Designing an antibody against an XRE family transcriptional regulator

How does an antibody grip a surface where charges lie among greasy side chains? This largely helical site on an XRE family transcriptional regulator from Hyphomicrobiales mixes arginine, lysine and aspartate with nonpolar residues. Covering nonpolar surface is generally favorable, but burying a charge without a partner is costly.

Target: MTDLPSEDEVAGRAEYDWRPFGKLLRARLNDDGRGYRALAHVIGVTWTDLSRVTCGQAVAAHKVIAICDWMGISFRAFYIPPMNSDCCSESRVKRSAQISGGRR

Starting antibody Fv: VH: QVQLQESGPGLVKPSETLSLTCTVSGGSISNAYSSWIRQPPGKGLEWIGYINPDRRTFYNPSLKSRVTISVDTAKNQFSLNLNSVTAADTAVYYCARASYLSYGGVDILNAISVWGQGTPVTVSS VL: DIVMTQSPLSLPVTPGEPASMSCRSSQSMDDDDGINIVDWYLQKPGQSPQLLIYLDSNRFSGVSDRFSGSGSGTNFTLKISRVEAEDVGVYYCMQRGRGTRTFGPGTKVDIK

Predicted structure:
């Protein structure tokens, strides 16, 4: 009988960093000033989808893409690649706060 | 590095309009939120409002009926007008900039990260 | 409208010791069902405010790792692991509302 590694022993599975994604979405929604139901219509998702994501919960991939398109970011920004990639991981991207030179 | 400088009269008569201007150097007004905050003597900070890069304005509900924030892109300046002032409007007025900050490798968070030195305004007859 | 409270309003400290302060927002019963967002500012005597923590827990560039922020629901905490003399001033929390911003009344930190 071959033992498979447990969930916590399989390092480097592909993941999506839902909690930081949800914080970012909440910040963008609040900066708009409209209610979440109106914004859900604009984004092309349901109010329930926004509620789930802002609470750090997962939604389907096409909804992540629609939300990211509305925010003007790549849906890959919060992607955590599998263990065999050491650079540009979602975890590395989350390491520090900094003054942004981006969208100036 | 971005710097902000408030300018305007330090004394305003009651019932008149307080007008202040903030000059931005080292960065474009067109890609940040331009904010006004005030602090009455010996008291805490009070957010007045901001204007975003899309020219949308957001105001403190307690001041909304009297306040206007506007931009002059050509001069890289933004301004505050506060109508019908009273002694309660005596404060140090700060202009401030909420630029994008990185979060999760994405430059879209608007935290107030640059402040002017503040300009005192007294409302008195 | 969001109402922010801070506790304590005055916090005497001894250098080298930890300090902790809290911030509480009123919670709207409307569509709010997600993560509240708080930023923290320090105003040292005679200076303009400066950003310390944004988005609840992220230290701004150049801020000492002695500062940490955390929050849950409507309650948010700022901690200083070891107070230094230059930490004196008034600490403000600010909540990001729907299109608006609301400062708390501040916690004044002084050396005992």
């Amino acid at each position: 009988m071959t033992d498979l590694p447990s969930e916590d022993e399989v390092a480097g599975r592909a993941e999506y960093d839902w909690r930081p994604f949800g914080k970012l979405l909440r910040a963008r929604l609040n900066d708009d000033g409209r209610g979440y139901r109106a914004l859900a219509h604009v984004i092309g998702v349901t109010w329930t989808d926004l509620s789930r994501v802002t609470c750090g919960q997962a939604v389907a991939a096409h909804k992540v893409i629609a939300i990211c398109d509305w925010m003007g970011i790549s849906f890959r920004a919060f992607y955590i690649p599998p263990m065999n990639s050491d650079c540009c991981s979602e975890s590395r991207v989350k390491r520090s706060a900094q003054i942004s030179g981006g969208r100036r | 590095q971005v710097q902000l400088q408030e300018s305007g009269p330090g004394l305003v008569k009651p019932s008149e309009t307080l007008s202040l201007t903030c000059t931005v150097s080292g960065g474009s007004i067109s890609n940040a939120y331009s904010s006004w905050i005030r602090q009455p003597p010996g008291k805490g900070l009070e957010w007045i409002g901001y204007i975003n890069p899309d020219r949308r304005t957001f105001y403190n509900p307690s001041l909304k009926s009297r306040v206007t924030i506007s931009v002059d892109t050509a001069k890289n300046q933004f301004s505050l007008n506060l109508n019908s002032v009273t002694a309660a409007d005596t404060a140090v007025y700060y202009c401030a900039r909420a630029s994008y900050l990185s979060y999760g490798g994405v430059d879209i968070l608007n935290a107030i990260s640059v402040w002017g030195q503040g300009t005192p305004v007294t409302v008195s007859s | 409208d969001i109402v922010m409270t801070q506790s304590p309003l005055s916090l005497p400290v001894t250098p080298g010791e930890p300090a902790s302060m809290s911030c509480r927002s009123s919670q709207s019963m409307d569509d709010d069902d997600g993560i509240n967002i708080v930023d923290w500012y320090l105003q040292k005597p005679g200076q303009s405010p400066q950003l310390l923590i944004y988005l609840d827990s992220n230290r701004f560039s150049g801020v000492s790792d002695r500062f940490s922020g955390s929050g849950s629901g409507t309650n948010f905490t700022l901690k200083i692991s070891r107070v230094e003399a230059e930490d004196v001033g008034v600490y403000y929390c600010m909540q990001r509302g729907r299109g608006t911003r609301t400062f708390g009344p501040g916690t004044k930190v002084d050396i005992k």

All structures and binding effects here come from computation rather than experiment. Residues are numbered sequentially along each chain, not by an antibody convention. Each candidate is made from, and compared with, the best so far, called the working design.

1. Q: Heavy-chain Tyr103 rests on target Pro20, Lys23 and Leu24, while heavy-chain Gly104 grazes target Ala77 and Phe78. What happens with leucine in place of Tyr103 and aspartate in place of Gly104? A: The candidate is predicted to bind more weakly and is dropped. No reliable pose emerges, so loss of the ring's broad surface is only a possible cause.

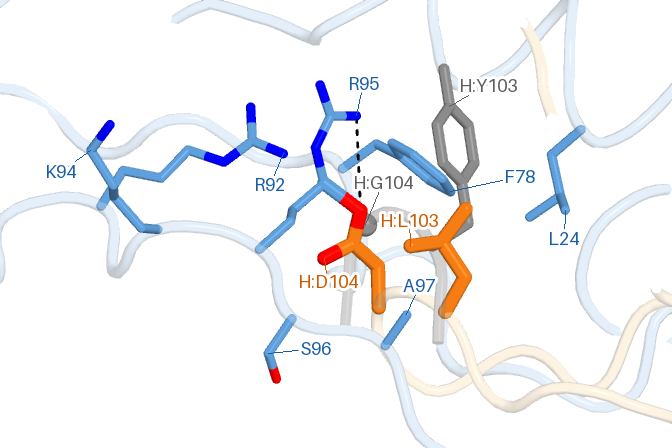
Heavy-chain Leu103 and Asp104 with target residues including Leu24 and Phe78, with old side chains gray, new ones orange and the target's blue. Each close-up shows one of several predicted models, with close polar atoms joined by dashes; a bond that most other predictions lack is treated as absent in the text.

2. Q: Light-chain Asn58 has no lasting target contact. What does phenylalanine in its place do? A: It is expected to hurt, and asparagine stays. The binding geometry is too uncertain to say why.

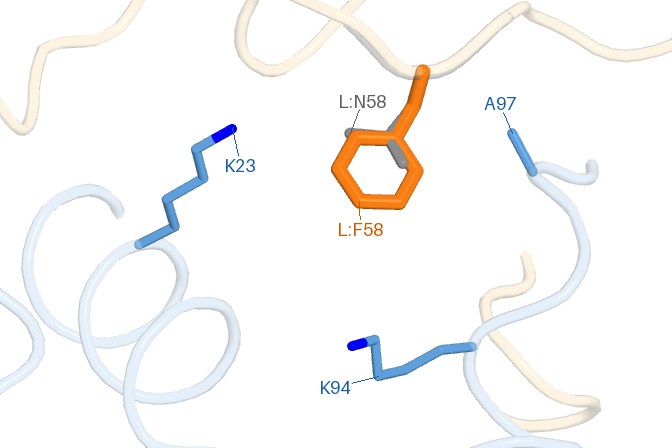
Light-chain Phe58, laid onto the earlier pose, with target Lys23, Lys94 and Ala97.

3. Q: What about lysine in place of heavy-chain Tyr103, tyrosine in place of heavy-chain Asp107 and methionine in place of light-chain Ser61? Only Tyr103 steadily touches the target, at Pro20, Lys23 and Leu24. A: This is expected to be a weaker binder and is set aside. Its placement is unresolved, though the lost ring is again a suspect.

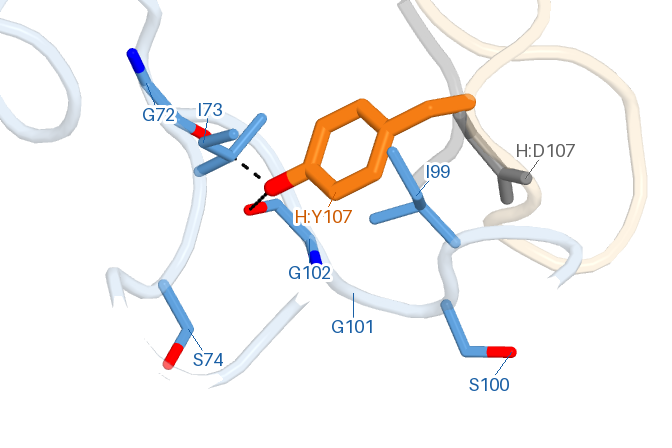
Heavy-chain Tyr107 with target residues including Ile73, Ile99 and Ser100.

4. Q: Light-chain Asp56 forms a salt bridge with target Lys23, as light-chain Arg101 does with target Asp31. How do serine in place of Asp56 and tyrosine in place of Arg101 fare? A: The modelled interface deteriorates, so neither is kept. There is no trustworthy pose, but neutral replacements plausibly leave those target charges unpaired.

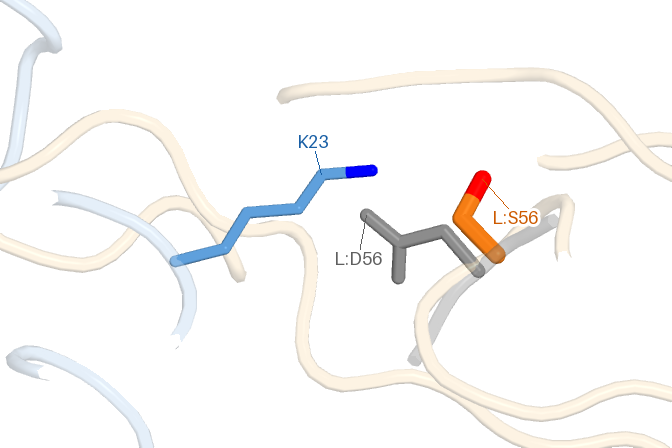
Light-chain Ser56, laid onto the earlier pose, with target Lys23.

5. Q: Heavy-chain Arg56 pairs with the charge and backbone of target Asp32, heavy-chain Val106 lies against target Ile73, and light-chain Asp33 hydrogen-bonds to target Ser51. What follows from histidine, threonine and leucine in their respective places? A: Predicted binding weakens, and the working design stands. Without a dependable structure, no single mutation can be blamed.

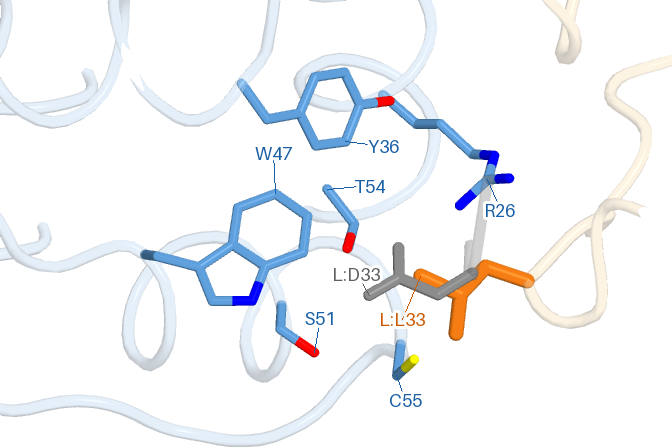
Light-chain Leu33 with target residues including Tyr36, Trp47 and Ser51.

6. Q: Light-chain Ser57 just brushes target Lys23. What does aspartate in its place do? A: The candidate is predicted to bind more tightly and becomes the working design. The aspartate forms a salt bridge with that lysine, and light-chain Tyr54 gains a hydrogen bond to the backbone of target Ala97. Matching a nearby positive charge probably explains the gain.

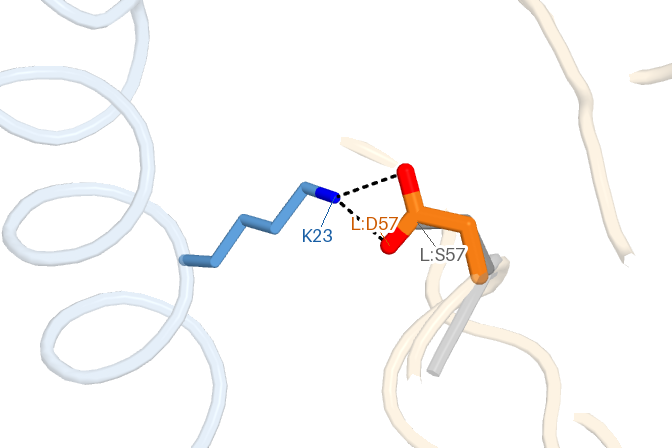
Light-chain Asp57 with target Lys23.

7. Q: Heavy-chain Leu101 touches target Ile99, and heavy-chain Ser102 meets target Gln98, bonding backbone to backbone. Light-chain Ile35 contacts target Arg26, Thr54 and Cys55. What about threonine in place of Leu101, lysine in place of Ser102 and asparagine in place of Ile35? A: Predicted binding is essentially unchanged, and none is kept. The antibody shifts, both heavy-chain positions disengage, and the asparagine lies against target Arg26. The lost contacts may be worth little, or be offset by the shift.

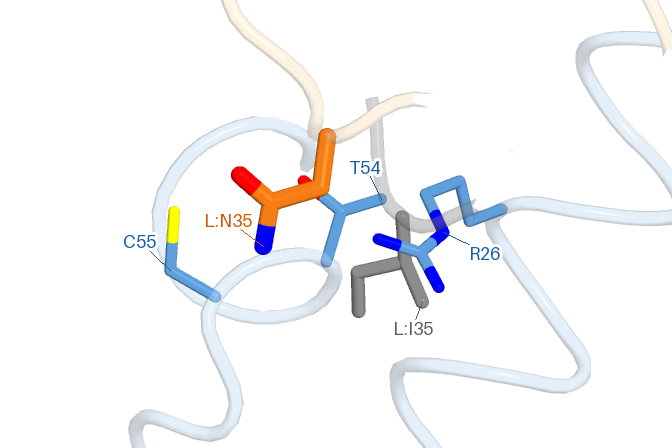
Light-chain Asn35 with target Arg26, Thr54 and Cys55.

8. Q: Heavy-chain Phe58 and Val106 rest on target Asp32 and Ile73 respectively, and heavy-chain Gly104 skims target Ala77. What comes of arginine in place of both Phe58 and Gly104, with asparagine in place of Val106? A: The modelled interface improves greatly, and all three carry forward. In a shifted pose, heavy-chain Arg58 hydrogen-bonds to the backbone of target Asp31 and Asp32. The other arginine grazes the target around Asp17 and Ile80, and the asparagine meets target Ala77. Heavy-chain Tyr33 and Tyr103 gain hydrogen bonds to target Asp31 and Asp17 respectively. Arginine probably suits the acidic patch better than phenylalanine, though the credit cannot be divided.

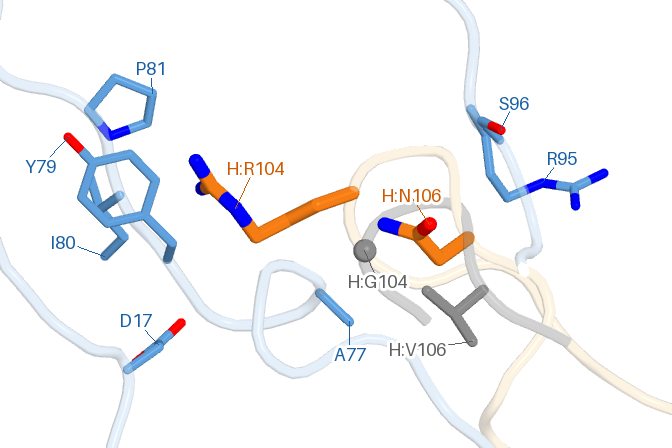
Heavy-chain Asn106 and Arg104 with target residues including Asp17, Ala77 and Ile80.

9. Q: Light-chain Ile35 now nestles against target Arg26, Tyr36 and Thr54, with backbone hydrogen bonds to target Asn30 and Tyr36. How does phenylalanine fare in its place? A: It is expected to hurt badly and is not kept. It adds contact with target Cys55 but loses the bond to target Tyr36. The pose moves, and light-chain Arg98 loses its bonds to the backbone of target Gly33 and Arg34. Accommodating the ring may disturb its neighbors in this design.

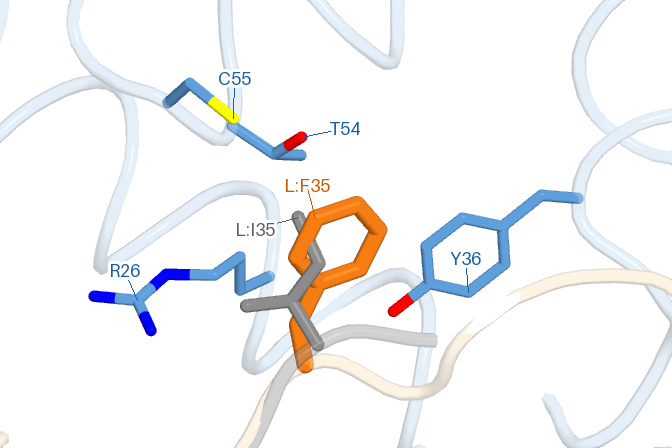
Light-chain Phe35 with target Arg26, Tyr36, Thr54 and Cys55.

10. Q: Heavy-chain Arg58 bonds to target Asp31 and Asp32, heavy-chain Arg104 makes glancing contacts, and heavy-chain Ile108 sits against target Leu24, Ile73 and Phe78, its backbone bonding to target Arg28. What about asparagine in place of Arg58, glycine in place of Arg104 and valine in place of Ile108? A: The candidate is predicted to bind far more weakly and is discarded. The antibody moves, the asparagine bonds only to the backbone of target Asp31, and glycine and valine make no steady contact. The shorter residues probably lack reach.

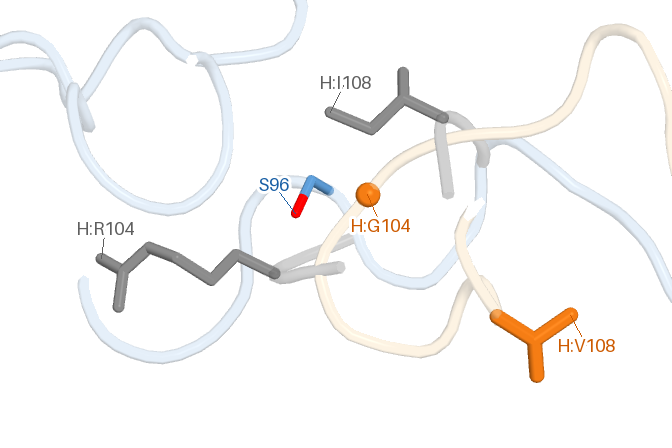
Heavy-chain Val108 and Gly104 with target Ser96, the old binder laid onto the new pose.

11. Q: What happens with glutamine in place of heavy-chain Ala98 and phenylalanine in place of both light-chain Ile35 and Asn58? Only Ile35 steadily engages the target, at Arg26, Asn30, Tyr36 and Thr54. A: This is expected to be a stronger binder and becomes the working design. Light-chain Phe58 covers target Pro20 and Lys23, light-chain Phe35 lies against target Arg26, Thr54 and Cys55, and the glutamine brushes target Asp31. Each phenylalanine fares poorly alone (candidates 2 and 9), so their value seems to depend on the surrounding sequence.

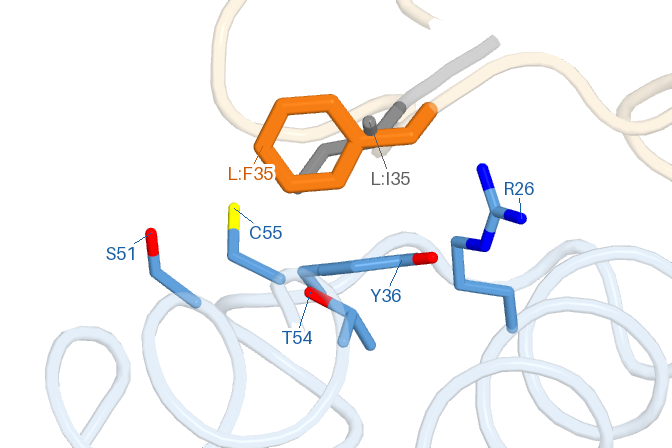
Light-chain Phe35 with target residues including Arg26, Thr54 and Cys55.

12. Q: Heavy-chain Asp107 has no stable contact, and light-chain Gly34 scarcely reaches target Tyr36. What do proline in place of Asp107 and phenylalanine in place of Gly34 do? A: Together they are expected to help, and both are kept. The pose adjusts, the ring settles against target Asn30 and Tyr36, and the proline grazes target Ser100. Added packing is a likely reason, though proline may also stiffen its loop.

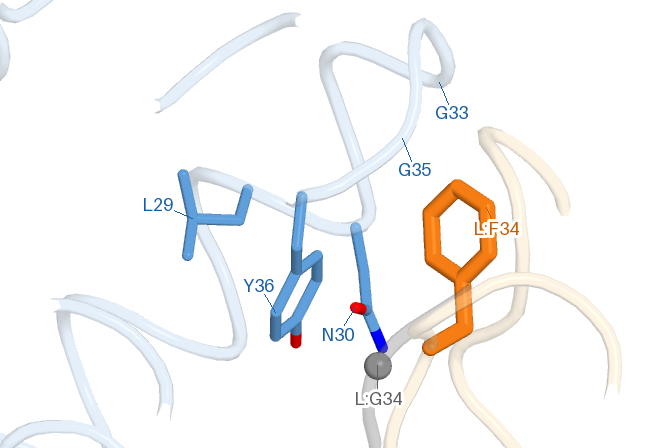
Light-chain Phe34 with target residues including Asn30 and Tyr36.

13. Q: Heavy-chain Leu101 now lacks steady contact, heavy-chain Ile108 meets target Leu24, Ile73 and Phe78, and light-chain Phe34 covers target Asn30 and Tyr36. What about aspartate, methionine and asparagine in their respective places? A: The modelled interface deteriorates sharply, and none is kept. In the altered pose, aspartate and methionine find no lasting partner, and asparagine only skims target Arg26. Losing nonpolar packing on both chains is the probable cost.

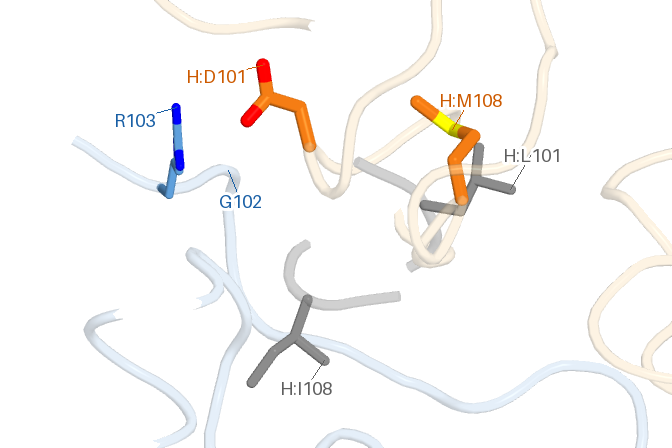
Heavy-chain Met108 and Asp101 with target Gly102 and Arg103, the old binder laid onto the new pose.

14. Q: Heavy-chain Arg56 now only brushes target Asp31 and Asp32. Light-chain Phe35 rests on target Arg26 and Tyr36, its backbone bonding to target Asn30. How do tyrosine in place of Arg56 and threonine in place of Phe35 fare? A: The candidate is predicted to bind more weakly and is dropped. The tyrosine has no steady contact. Threonine hydrogen-bonds to target Arg26 and Tyr36, but light-chain Phe34 leaves target Tyr36, and heavy-chain Tyr33 loses its bond to target Asp31. The new bonds apparently do not repay these losses.

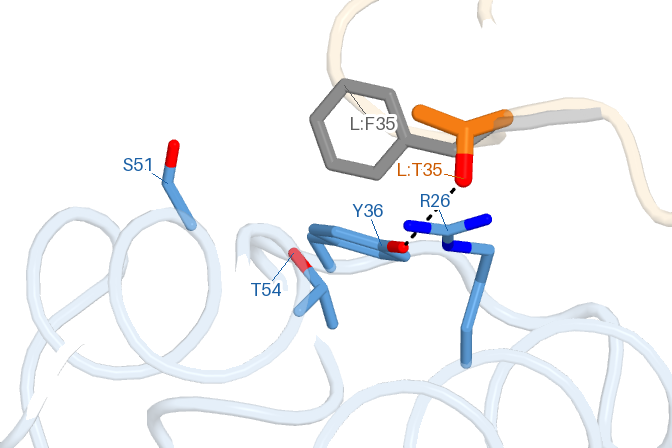
Light-chain Thr35 with target Arg26, Tyr36, Ser51 and Thr54.

15. Q: Heavy-chain Arg97 has no steady target partner, light-chain Asp33 grazes target Tyr36, Arg37 and Trp47, and light-chain Phe35 covers target Arg26 and Tyr36. What follows from glutamine, tyrosine and aspartate in their respective places? A: This is expected to be a much weaker binder, so the working design stays. The antibody shifts, the tyrosine touches target Gly35, and the aspartate makes just a backbone hydrogen bond to target Arg26. The ring's packing is lost without a salt bridge in return, which probably contributes.

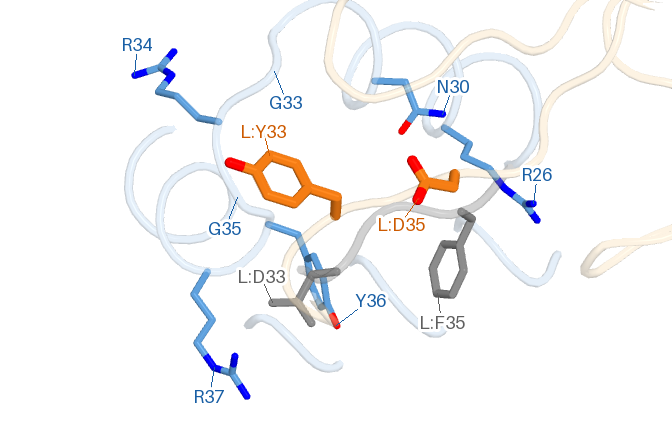
Light-chain Tyr33 and Asp35 with target residues including Arg26, Gly35 and Tyr36.

16. Q: Light-chain Phe34 lies against target Asn30 and Tyr36. What does aspartate in its place do? A: It is expected to hurt severely, and phenylalanine stays. The aspartate holds no contact, the pose changes, and light-chain Phe35 loses its backbone bond to target Asn30. This lone mutation suggests that the ring helps seat its loop in a way a small, charged side chain cannot.

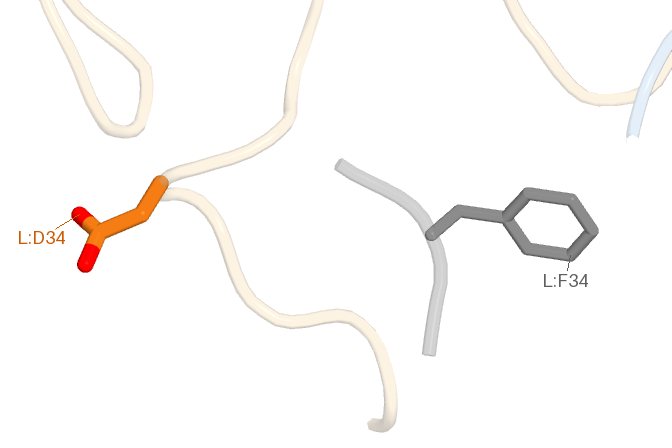
Light-chain Asp34, the old binder laid onto the new pose, with no target residue close enough to draw.

17. Q: Heavy-chain Ser99 and Leu101 lack steady contacts, and light-chain Gly97 lightly touches target Asn30 and Asp31. What about arginine in place of Ser99, valine in place of Leu101 and aspartate in place of Gly97? A: Predicted binding weakens greatly, and none is kept. Of the new residues, only the aspartate brushes the target, at Asn30. Despite a new salt bridge from heavy-chain Arg104 to target Asp17, the shifted pose costs heavy-chain Arg58 its bond to target Asp31 and heavy-chain Ile108 its contact with target Ile73. Repulsion between the new aspartate and target Asp31 is one possible cause.

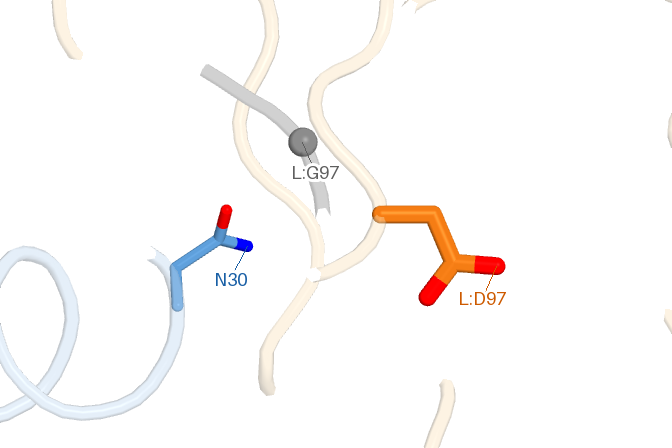
Light-chain Asp97 with target Asn30.

The best design overall is candidate 12, predicted to bind far more tightly than the start, with a confidently modelled interface. Its mutations give heavy-chain Arg58, Gln98, Arg104, Asn106 and Pro107, and light-chain Phe34, Phe35, Asp57 and Phe58.

Final design: VH: QVQLQESGPGLVKPSETLSLTCTVSGGSISNAYSSWIRQPPGKGLEWIGYINPDRRTRYNPSLKSRVTISVDTAKNQFSLNLNSVTAADTAVYYCARQSYLSYRGNPILNAISVWGQGTPVTVSS VL: DIVMTQSPLSLPVTPGEPASMSCRSSQSMDDDDFFNIVDWYLQKPGQSPQLLIYLDDFRFSGVSDRFSGSGSGTNFTLKISRVEAEDVGVYYCMQRGRGTRTFGPGTKVDIK

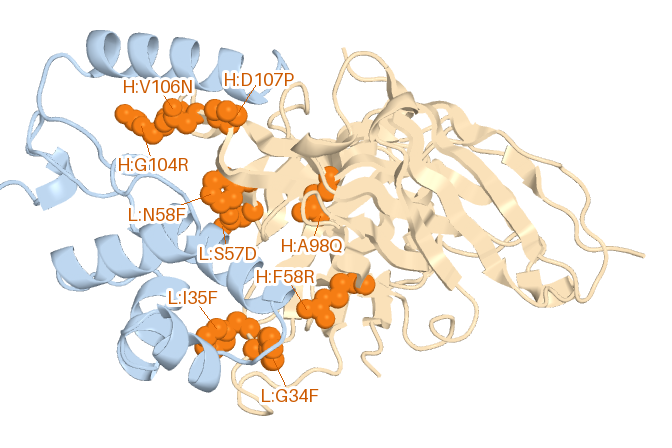
The final complex, with the target pale blue, the binder pale orange and side chains that differ from the start as orange spheres.

What does this target want? The predictions favor charges matched patch by patch. Acidic light-chain Asp56 and Asp57 face target Arg19, Lys23 and Arg26. Target Asp31 and Asp32 call for positive charge and hydrogen-bond donors, supplied by light-chain Arg101 and heavy-chain Arg58 and Tyr33. Light-chain backbone groups at positions 35, 96 and 99 hold target Asn30.

They also favor rings and branched nonpolar side chains: light-chain Phe34 and Phe35 around target Tyr36, light-chain Phe58 and heavy-chain Tyr103 at target Pro20, and heavy-chain Ile108 against target Leu24, Ile73 and Phe78. Support is most direct for light-chain Asp57 and Phe34, while light-chain Phe35 and Phe58 are favored only in combination with other mutations.

The predictions argue against small polar residues at light-chain position 34. Less directly, they discourage removing the light-chain salt bridges, replacing heavy-chain Tyr103 or Ile108, and placing an acid beside target Asp31.